# Fitting a helical minibinder to ribosomal RNA methyltransferase G

The site on ribosomal RNA small subunit methyltransferase G from Actinomycetes posed a problem of mixed chemistry: a binder had to cover nonpolar side chains from several helices and a loop while accommodating the charged residues around them. All structures and outcomes described here were computed, and none was measured in an experiment.

Target sequence: MFEDRLPVIRRYADLLAGPGTQRGLLGPREVERIWDRHLLNCGVLAPAIAARSTVCDVGSGAGLPGIVVAIARPDLRLTLLEPLLRRAEFLSEAVDVLELSNVEVVRSRAEDHSGAYDVVTARAVAPLSRLARVALGLCRPGGSVLAMKGERAAAELDEARPELAKLGVVESAIERLGEGLVPIPTTVVRLVAGEPKRRRPPGQGRNRRGGSGSARGV

Starting binder: MSEKEILEAIKKLAEKVKKKKKENGNDYPISVFLFFAQIFIAMLKDKKPNFPEDLEDFYEFLKKLFS

Backbone model:
Amino acid sequence: MFEDRLPVIRRYADLLAGPGTQRGLLGPREVERIWDRHLLNCGVLAPAIAARSTVCDVGSGAGLPGIVVAIARPDLRLTLLEPLLRRAEFLSEAVDVLELSNVEVVRSRAEDHSGAYDVVTARAVAPLSRLARVALGLCRPGGSVLAMKGERAAAELDEARPELAKLGVVESAIERLGEGLVPIPTTVVRLVAGEPKRRRPPGQGRNRRGGSGSARGV
Amino acid sequence: MSEKEILEAIKKLAEKVKKKKKENGNDYPISVFLFFAQIFIAMLKDKKPNFPEDLEDFYEFLKKLFS
């Protein structure tokens, strides 16, 4: 299985360089940087994810980081979330060509998707506070968001702190992933979703609200 | 990355694998080192088309080294 990753990795690189570029998912200048800027940069997330985790890649686009993580970690269950038809079609084609049985593609906006994933990944162009709002809603309690960021990571984290507090983030950190694996580690903002402050006791709180209704204003 | 940088990265990964097998302790599973070695080999093949005439042999060597 892992001995065969080189053909899979190379085939994905070809999909990015050809159809991915032709369909505008990568700019023409990015073709020269598929390996060191896209594949290495995304691959360092794989070791940071616990065994057999469920992972949602928000705004997956050309499949970065999601497909790279899926290739590296066949034990993970990946959902690639992408609202745009052309991008979702590329993702579905890539998953099929690469024979990635651990990946599903969901064409949806993150706001419209339901899930409780162990990890939510993103290589987002959106500001951190905006990304956090949708990504934390997809995390299980205690789950993590791994947001790939550039040199503005610290500034973005500081700017987002009031919103992160409202969203119930219990830990936030800037991490350099890939130390000892690649020459240039990837900067990632890690957010940990809070545990539920109140768990409904068996047979008590549910009876008050029942399955029949909830009070307005709750 | 230059060819020299890629070769150095592969060498560093191989050295870490050798230490892991000898000391039986490392920050990463061997499968992680193998994954990144495969990426660097692909990058090297891209820069030196003639190099990969023995790529399967080199790849098998690295699998043995990392196993």
């Amino acid at each position: 299985m892992f001995e065969d990753r080189l053909p899979v990795i190379r085939r994905y690189a070809d999909l990015l360089a050809g159809p991915g570029t032709q369909r505008g998912l990568l700019g023409p200048r990015e073709v020269e940087r598929i390996w060191d800027r896209h594949l290495l940069n995304c691959g360092v997330l794989a070791p940071a994810i616990a065994a057999r985790s469920t992972v949602c890649d928000v705004g997956s686009g050309a499949g970065l980081p999601g497909i790279v993580v899926a290739i590296a970690r066949p034990d993970l269950r990946l959902t690639l979330l992408e609202p745009l038809l052309r991008r979702a079609e590329f993702l579905s084609e890539a998953v099929d060509v690469l024979e990635l049985s651990n990946v599903e593609v969901v064409r949806s906006r993150a706001e419209d998707h339901s899930g409780a994933y162990d990890v939510v990944t993103a290589r987002a162009v959106a500001p951190l506070s905006r990304l956090a709002r949708v990504a934390l809603g997809l995390c299980r309690p205690g789950g993590s968001v791994l947001a790939m960021k550039g040199e503005r990571a610290a500034a973005e984290l500081d700017e987002a702190r009031p919103e992160l507090a409202k969203l119930g983030v219990v830990e936030s950190a800037i991490e350099r992933l890939g130390e000892g694996l690649v020459p240039i580690p990837t900067t990632v903002v890690r957010l940990v979703a809070g545990e539920p402050k109140r768990r409904r006791p068996p047979g008590q709180g549910r009876n008050r609200r029942g399955g029949s209704g909830s009070a307005r204003g709750v | 990355m230059s060819e020299k940088e890629i070769l150095e990265a592969i060498k560093k990964l191989a050295e870490k694998v050798k230490k892991k097998k000898k000391e039986n302790g490392n920050d990463y599973p061997i499968s992680v080192f193998l994954f990144f070695a495969q990426i660097f080999i692909a990058m090297l093949k891209d820069k030196k088309p003639n190099f990969p005439e023995d790529l399967e042999d080199f790849y098998e060597f690295l699998k043995k080294l990392f196993s």

The binder's second helix initially supplied most of the interface. Its F35 lay against target R5, I9 and A72, its F36 against target L40, G43, V44, L181 and V182, and its I39 and M43 against target W35 and L40. Each candidate was made from, and compared with, the best design so far, called the parent. Edits always refer to the binder.

## The central helix and its flanks

The first candidate was F40Y + F51Y. Binder F40 had touched target L40, V182 and P183, while F51 had no lasting contact. Predicted affinity was higher, and this became the parent. Y40 stayed against target L40 and hydrogen-bonded to the target's L181 backbone, while Y51 remained unengaged. The added hydroxyl at position 40 probably helped, although the edits were not separated.

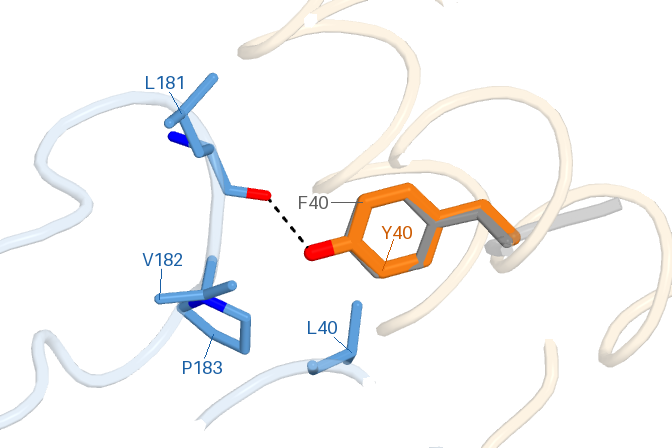
F40Y beside target L40, L181, V182 and P183, with the old side chain gray, the new one orange and target residues blue. Dashes in these pictures mark polar contacts in a single prediction; only those that persist from model to model count as bonds in the text.

K45E + L62Y altered positions that lacked steady target contacts. Predicted affinity was essentially unchanged, so the parent stayed. E45 formed a salt bridge with target R10, Y62 found no partner, and binder K63 left target F2. An exposed ion pair may barely repay the cost of shedding water.

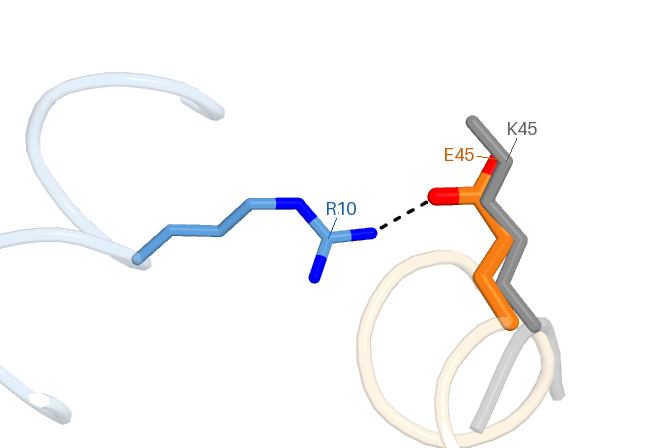
K45E beside target R10.

N50K replaced a loop residue that did not engage the target. It made no appreciable difference to predicted affinity and was not kept. The lysine likewise found no partner.

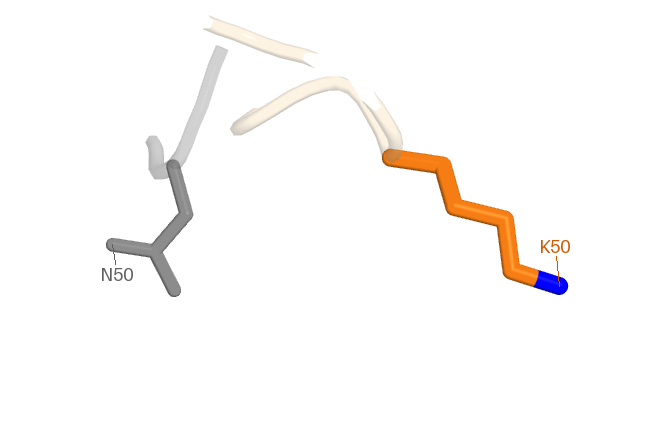
N50K, with the old binder overlaid on the new pose and no target residue near enough to draw.

In M1N + K63R, the outgoing methionine had rested on target P183 and the lysine on target F2. Predicted affinity was far lower. The binder could no longer be placed reliably, so the cause was unclear, though asparagine would offer proline less nonpolar surface.

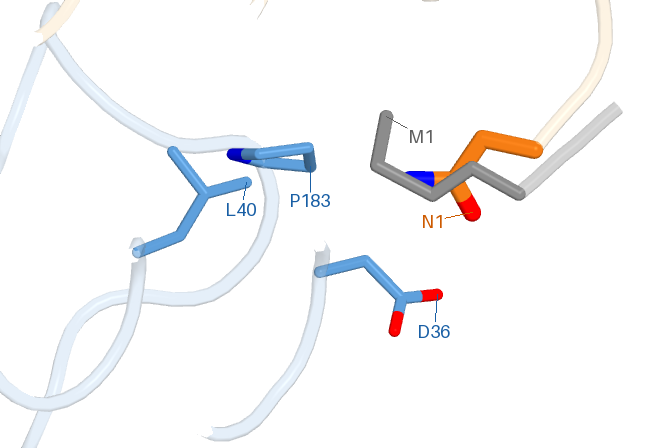
M1N near target D36, L40 and P183.

M1P + L13F + F36M + Q38E reached deeper. Binder M1 had touched target P183, L13 target L181, and F36 the patch around target G43, while Q38 had hydrogen-bonded to the backbone of target E3, R5 and L6. The candidate's predicted affinity was much lower, and its placement was uncertain. Losing the central ring or the amide's hydrogen bonds could have been responsible.

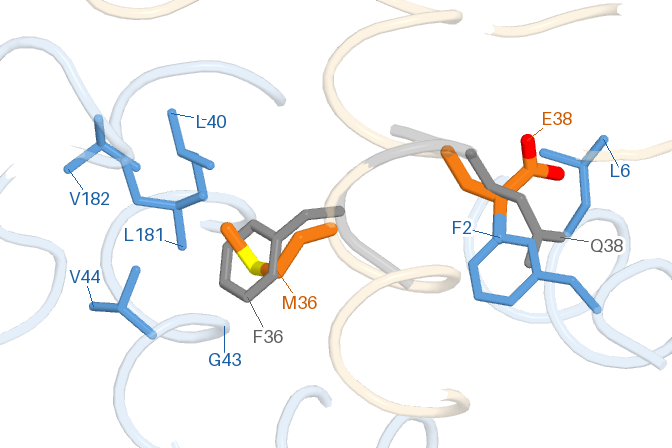
F36M and Q38E with target F2, L6, L40, G43, V44, L181 and V182.

## Around target F2 and the G180–P183 loop

Next came K21Y + Q38N + K45E + D54F. Of the old residues, only Q38 had engaged the target, along its F2–L6 stretch. Predicted affinity was higher, and all four edits were carried forward. In a shifted pose, Y21 met target F2, N38 only grazed target I9, E45 paired with target R10, and F54 covered target G180, L181, V182 and P183. The new aromatic contacts plausibly outweighed the lost hydrogen bonds, but no edit could be credited alone.

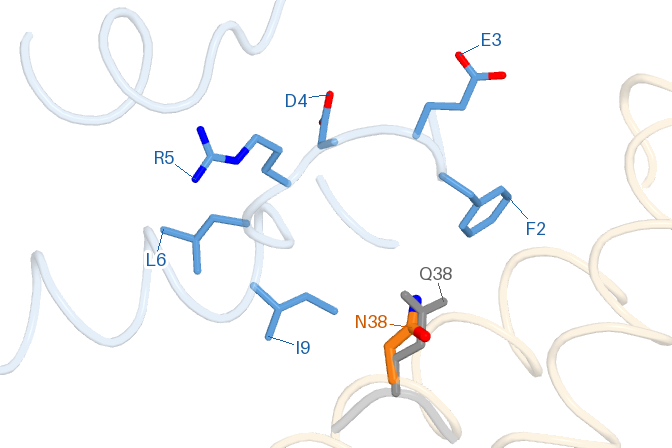
Q38N beside target F2 through L6 and I9.

Y21F removed the hydroxyl from the ring lying against target F2. This alone left predicted affinity far lower. F21 held no steady contact, the pose moved, and binder V32, Y51 and F54 lost target A46, P183 and G180, respectively. The hydroxyl seemed to matter, although the contacts did not show why.

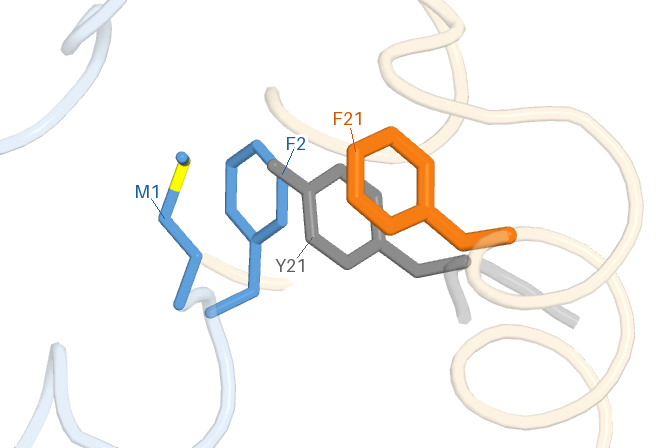
Y21F near target M1 and F2.

P29F + E45Q + Y51A + F54M changed an unengaged proline, the partner of target R10, a tyrosine now touching target P183, and the ring covering the target's loop. Predicted affinity was lower. Q45 retained a hydrogen bond to target R10, but F29, A51 and M54 made no lasting contacts. Removing aromatic cover from the loop was a likely cost, perhaps softened by new contacts there from binder M1 and K16.

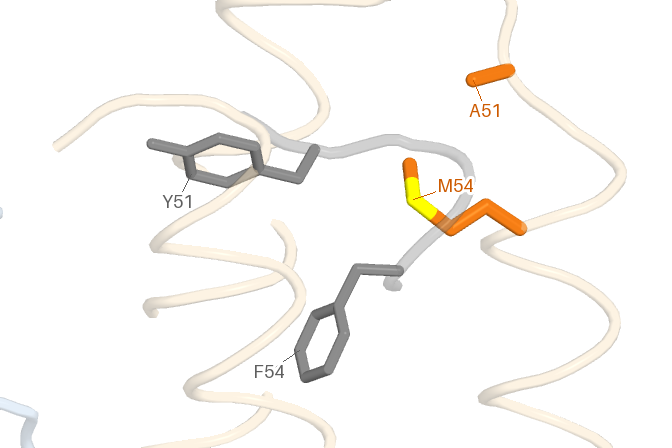
F54M and Y51A, with the old binder overlaid on the new pose and no target residue near enough to draw.

K22R exchanged one positive side chain for another at a position without a steady partner. Higher predicted affinity made this the new parent. The arginine had no persistent target contact either, leaving the gain unexplained.

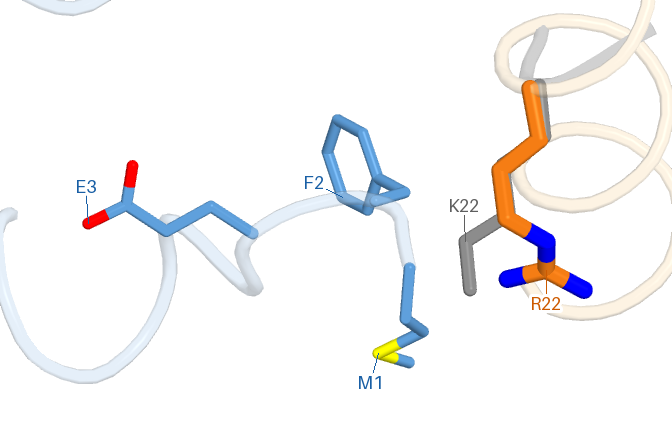
K22R near target M1, F2 and E3.

R22E + F54M reversed that charge and replaced the ring spanning target G180–P183. Predicted affinity was far lower than the parent's. E22 remained unengaged, M54 reached only target P183, and binder F33 lost target L181. A flexible methionine probably covered the loop less well than a flat ring, though the charge reversal may also have contributed.

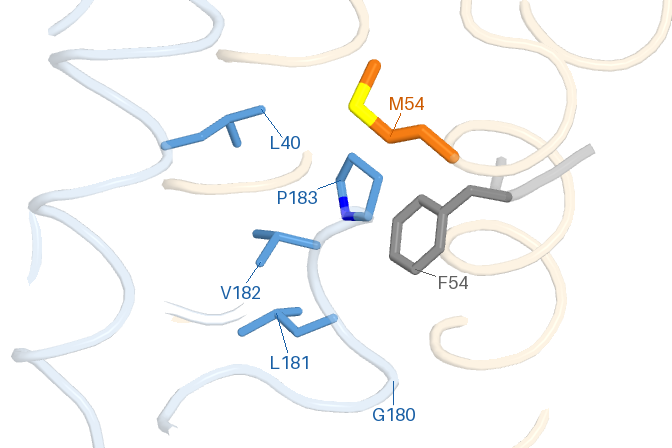
F54M with target L40 and G180 through P183.

## The nonpolar core and target R10

K18E + F36L + M43Y + F54Q followed. Binder K18 had brushed target D4, F36 had filled the central patch, M43 had touched target W35, D36 and L40, and F54 had covered the loop. Much lower predicted affinity resulted, with no dependable binding arrangement. Losing both phenylalanines was a plausible cause, as was placing an acid near target D4.

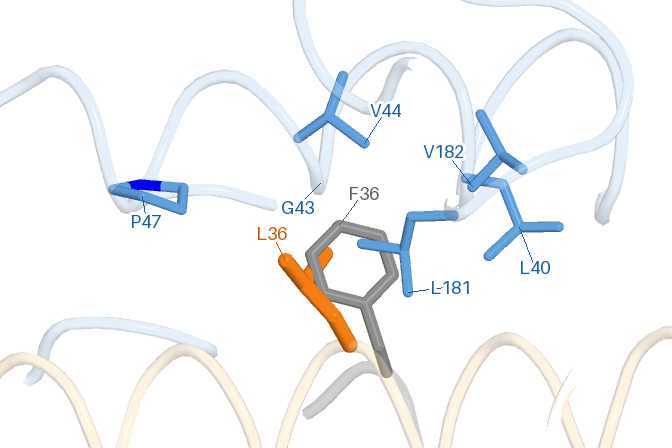
F36L with target L40, G43, V44, P47, L181 and V182.

Before Y21W + R22L + F35V + A42S, binder Y21 had skimmed target P74, R22 had been free, F35 had met target I9, V68, I71 and A72, and A42 had touched target W35. Predicted affinity was again far lower. W21 and L22 had no steady partners, S42 stayed on target W35, and V35 no longer reached target V68. Valine may have underfilled that pocket, but the changes at positions 21 and 22 were also suspects.

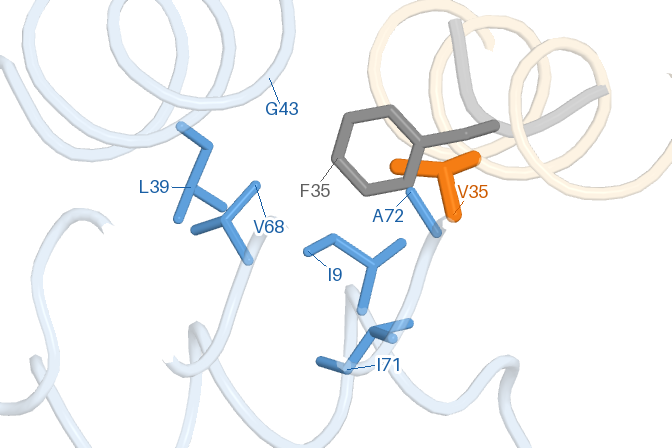
F35V with target I9, L39, G43, V68, I71 and A72.

F33Y + F36W + I39F + F54K enlarged the residues facing target L181, the central patch, and target I9, W35, L39 and L40, respectively, and put a charge in place of the loop-covering ring. The result was far lower predicted affinity and an unresolved pose. Crowding in the core or loss of F54 could each have accounted for it.

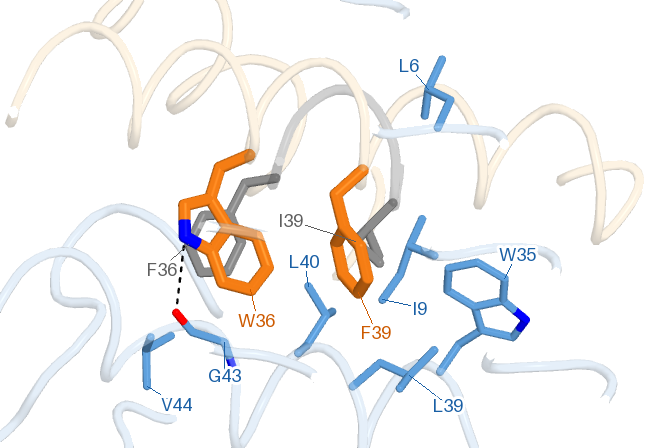
F36W and I39F with target L6, I9, W35, L39, L40, G43 and V44.

L34F + E45Q altered a leucine in marginal contact with target F2 and the glutamate paired with target R10. Predicted affinity proved much lower. F34 and binder A37 and I41 now met target F2, Q45 made a neutral hydrogen bond to target R10, and binder F54 lost target G180. Losing the salt bridge may have hurt, but its introduction had earlier brought no evident gain, so disturbance by the larger ring was also plausible.

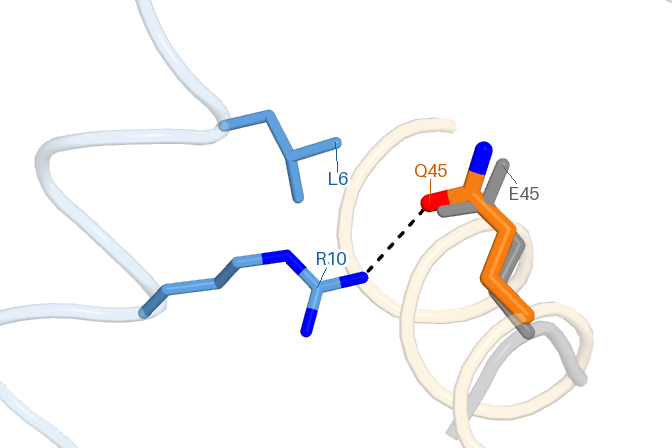
E45Q beside target L6 and R10.

## The edges at target R73 and L181

In I10L + V17A + Y28P + L62Y, only the outgoing Y28 had touched the target, at A51 and R73. Predicted affinity was higher, and the candidate became the parent. P28 kept the contact with target R73, Y62 and binder V32 reached target L181 as binder F33 left it, and L10 and A17 stayed unengaged. Proline may have steadied the start of the second helix. Y62 had found no partner earlier, so any benefit probably depended on the surrounding design.

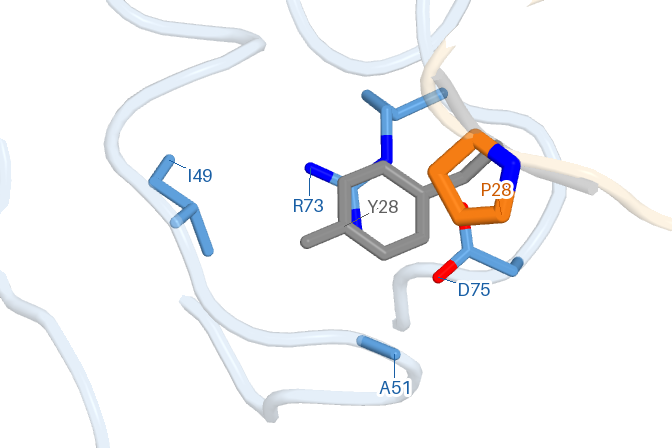
Y28P with target I49, A51, R73 and D75.

P28I + F54A replaced the proline against target R73 and the ring over target G180–P183. Predicted affinity was far lower. I28 reached target A51 as well as R73, but binder V32 lost target R73 and A54 retained only target P183. The uncovered loop was the likeliest explanation.

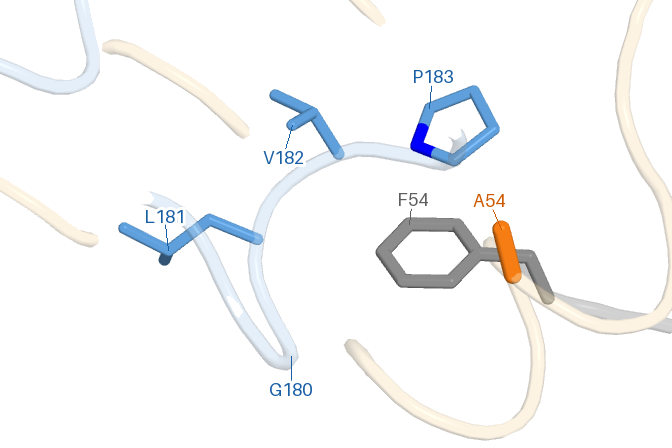
F54A with target G180 through P183.

K18L + S31F + Y51H + F54N changed both flanks. Binder K18 had formed a salt bridge with target D4, S31 had touched target F2 and hydrogen-bonded to the target's A72 backbone, and Y51 and F54 had covered the loop. Predicted affinity was much lower. The binder adopted a different pose, with L18 on the loop, F31 on target W35 and L40, H51 unengaged and N54 grazing target M1 and F2. The edits had apparently removed anchors that set its orientation.

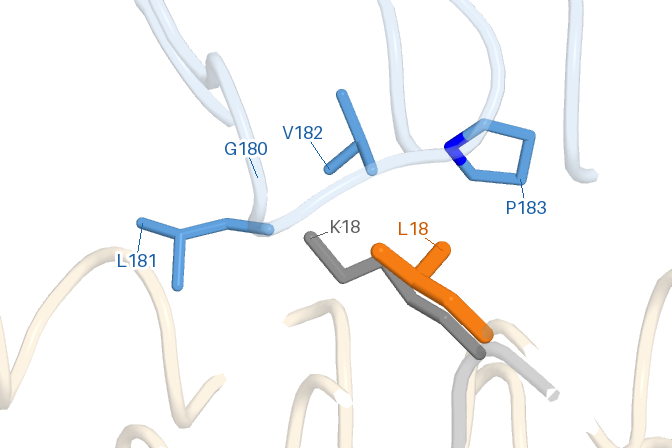
K18L with target G180 through P183, the old binder overlaid on the new pose.

## What the target wants

The best design overall carried I10L + V17A + K21Y + K22R + Y28P + Q38N + F40Y + K45E + F51Y + D54F + L62Y. Its predicted affinity was far higher than the starting binder's, and its interface was modelled with confidence.

Final binder: MSEKEILEALKKLAEKAKKKYRENGNDPPISVFLFFANIYIAMLEDKKPNYPEFLEDFYEFYKKLFS

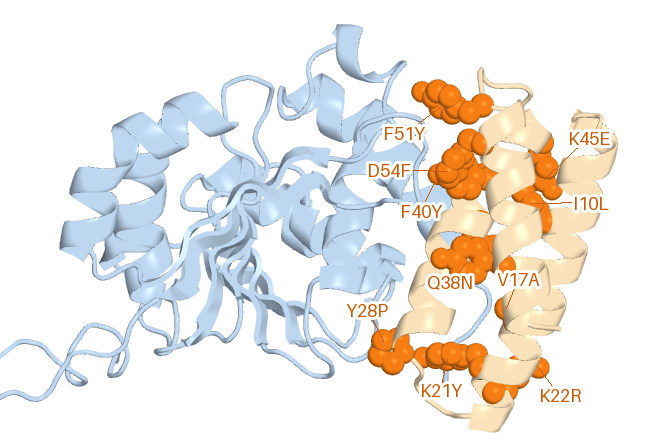
The final complex, with the target pale blue, the binder pale orange and side chains that differ from the start as orange spheres.

The predictions favored a nonpolar core of binder F35 against target I9, V68, I71 and A72, F36 over target G43 and V44, and I39 against target W35 and L40. They also favored aromatic cover for the target's G180–P183 loop, from binder F54 with Y51, F58 and Y62, and a backbone hydrogen bond from Y40. At the rim, the preferred design set binder E45 and D46 against target R10, K18 against target D4, and P28 against target R73.

Single edits supported tyrosine over phenylalanine at binder position 21, beside target F2, and arginine over lysine at position 22. The predictions argued against resizing the core residues, replacing F54 with a smaller, flexible or polar side chain, or adding bulk at binder positions 31 and 34, although each of these warnings rested on combined edits.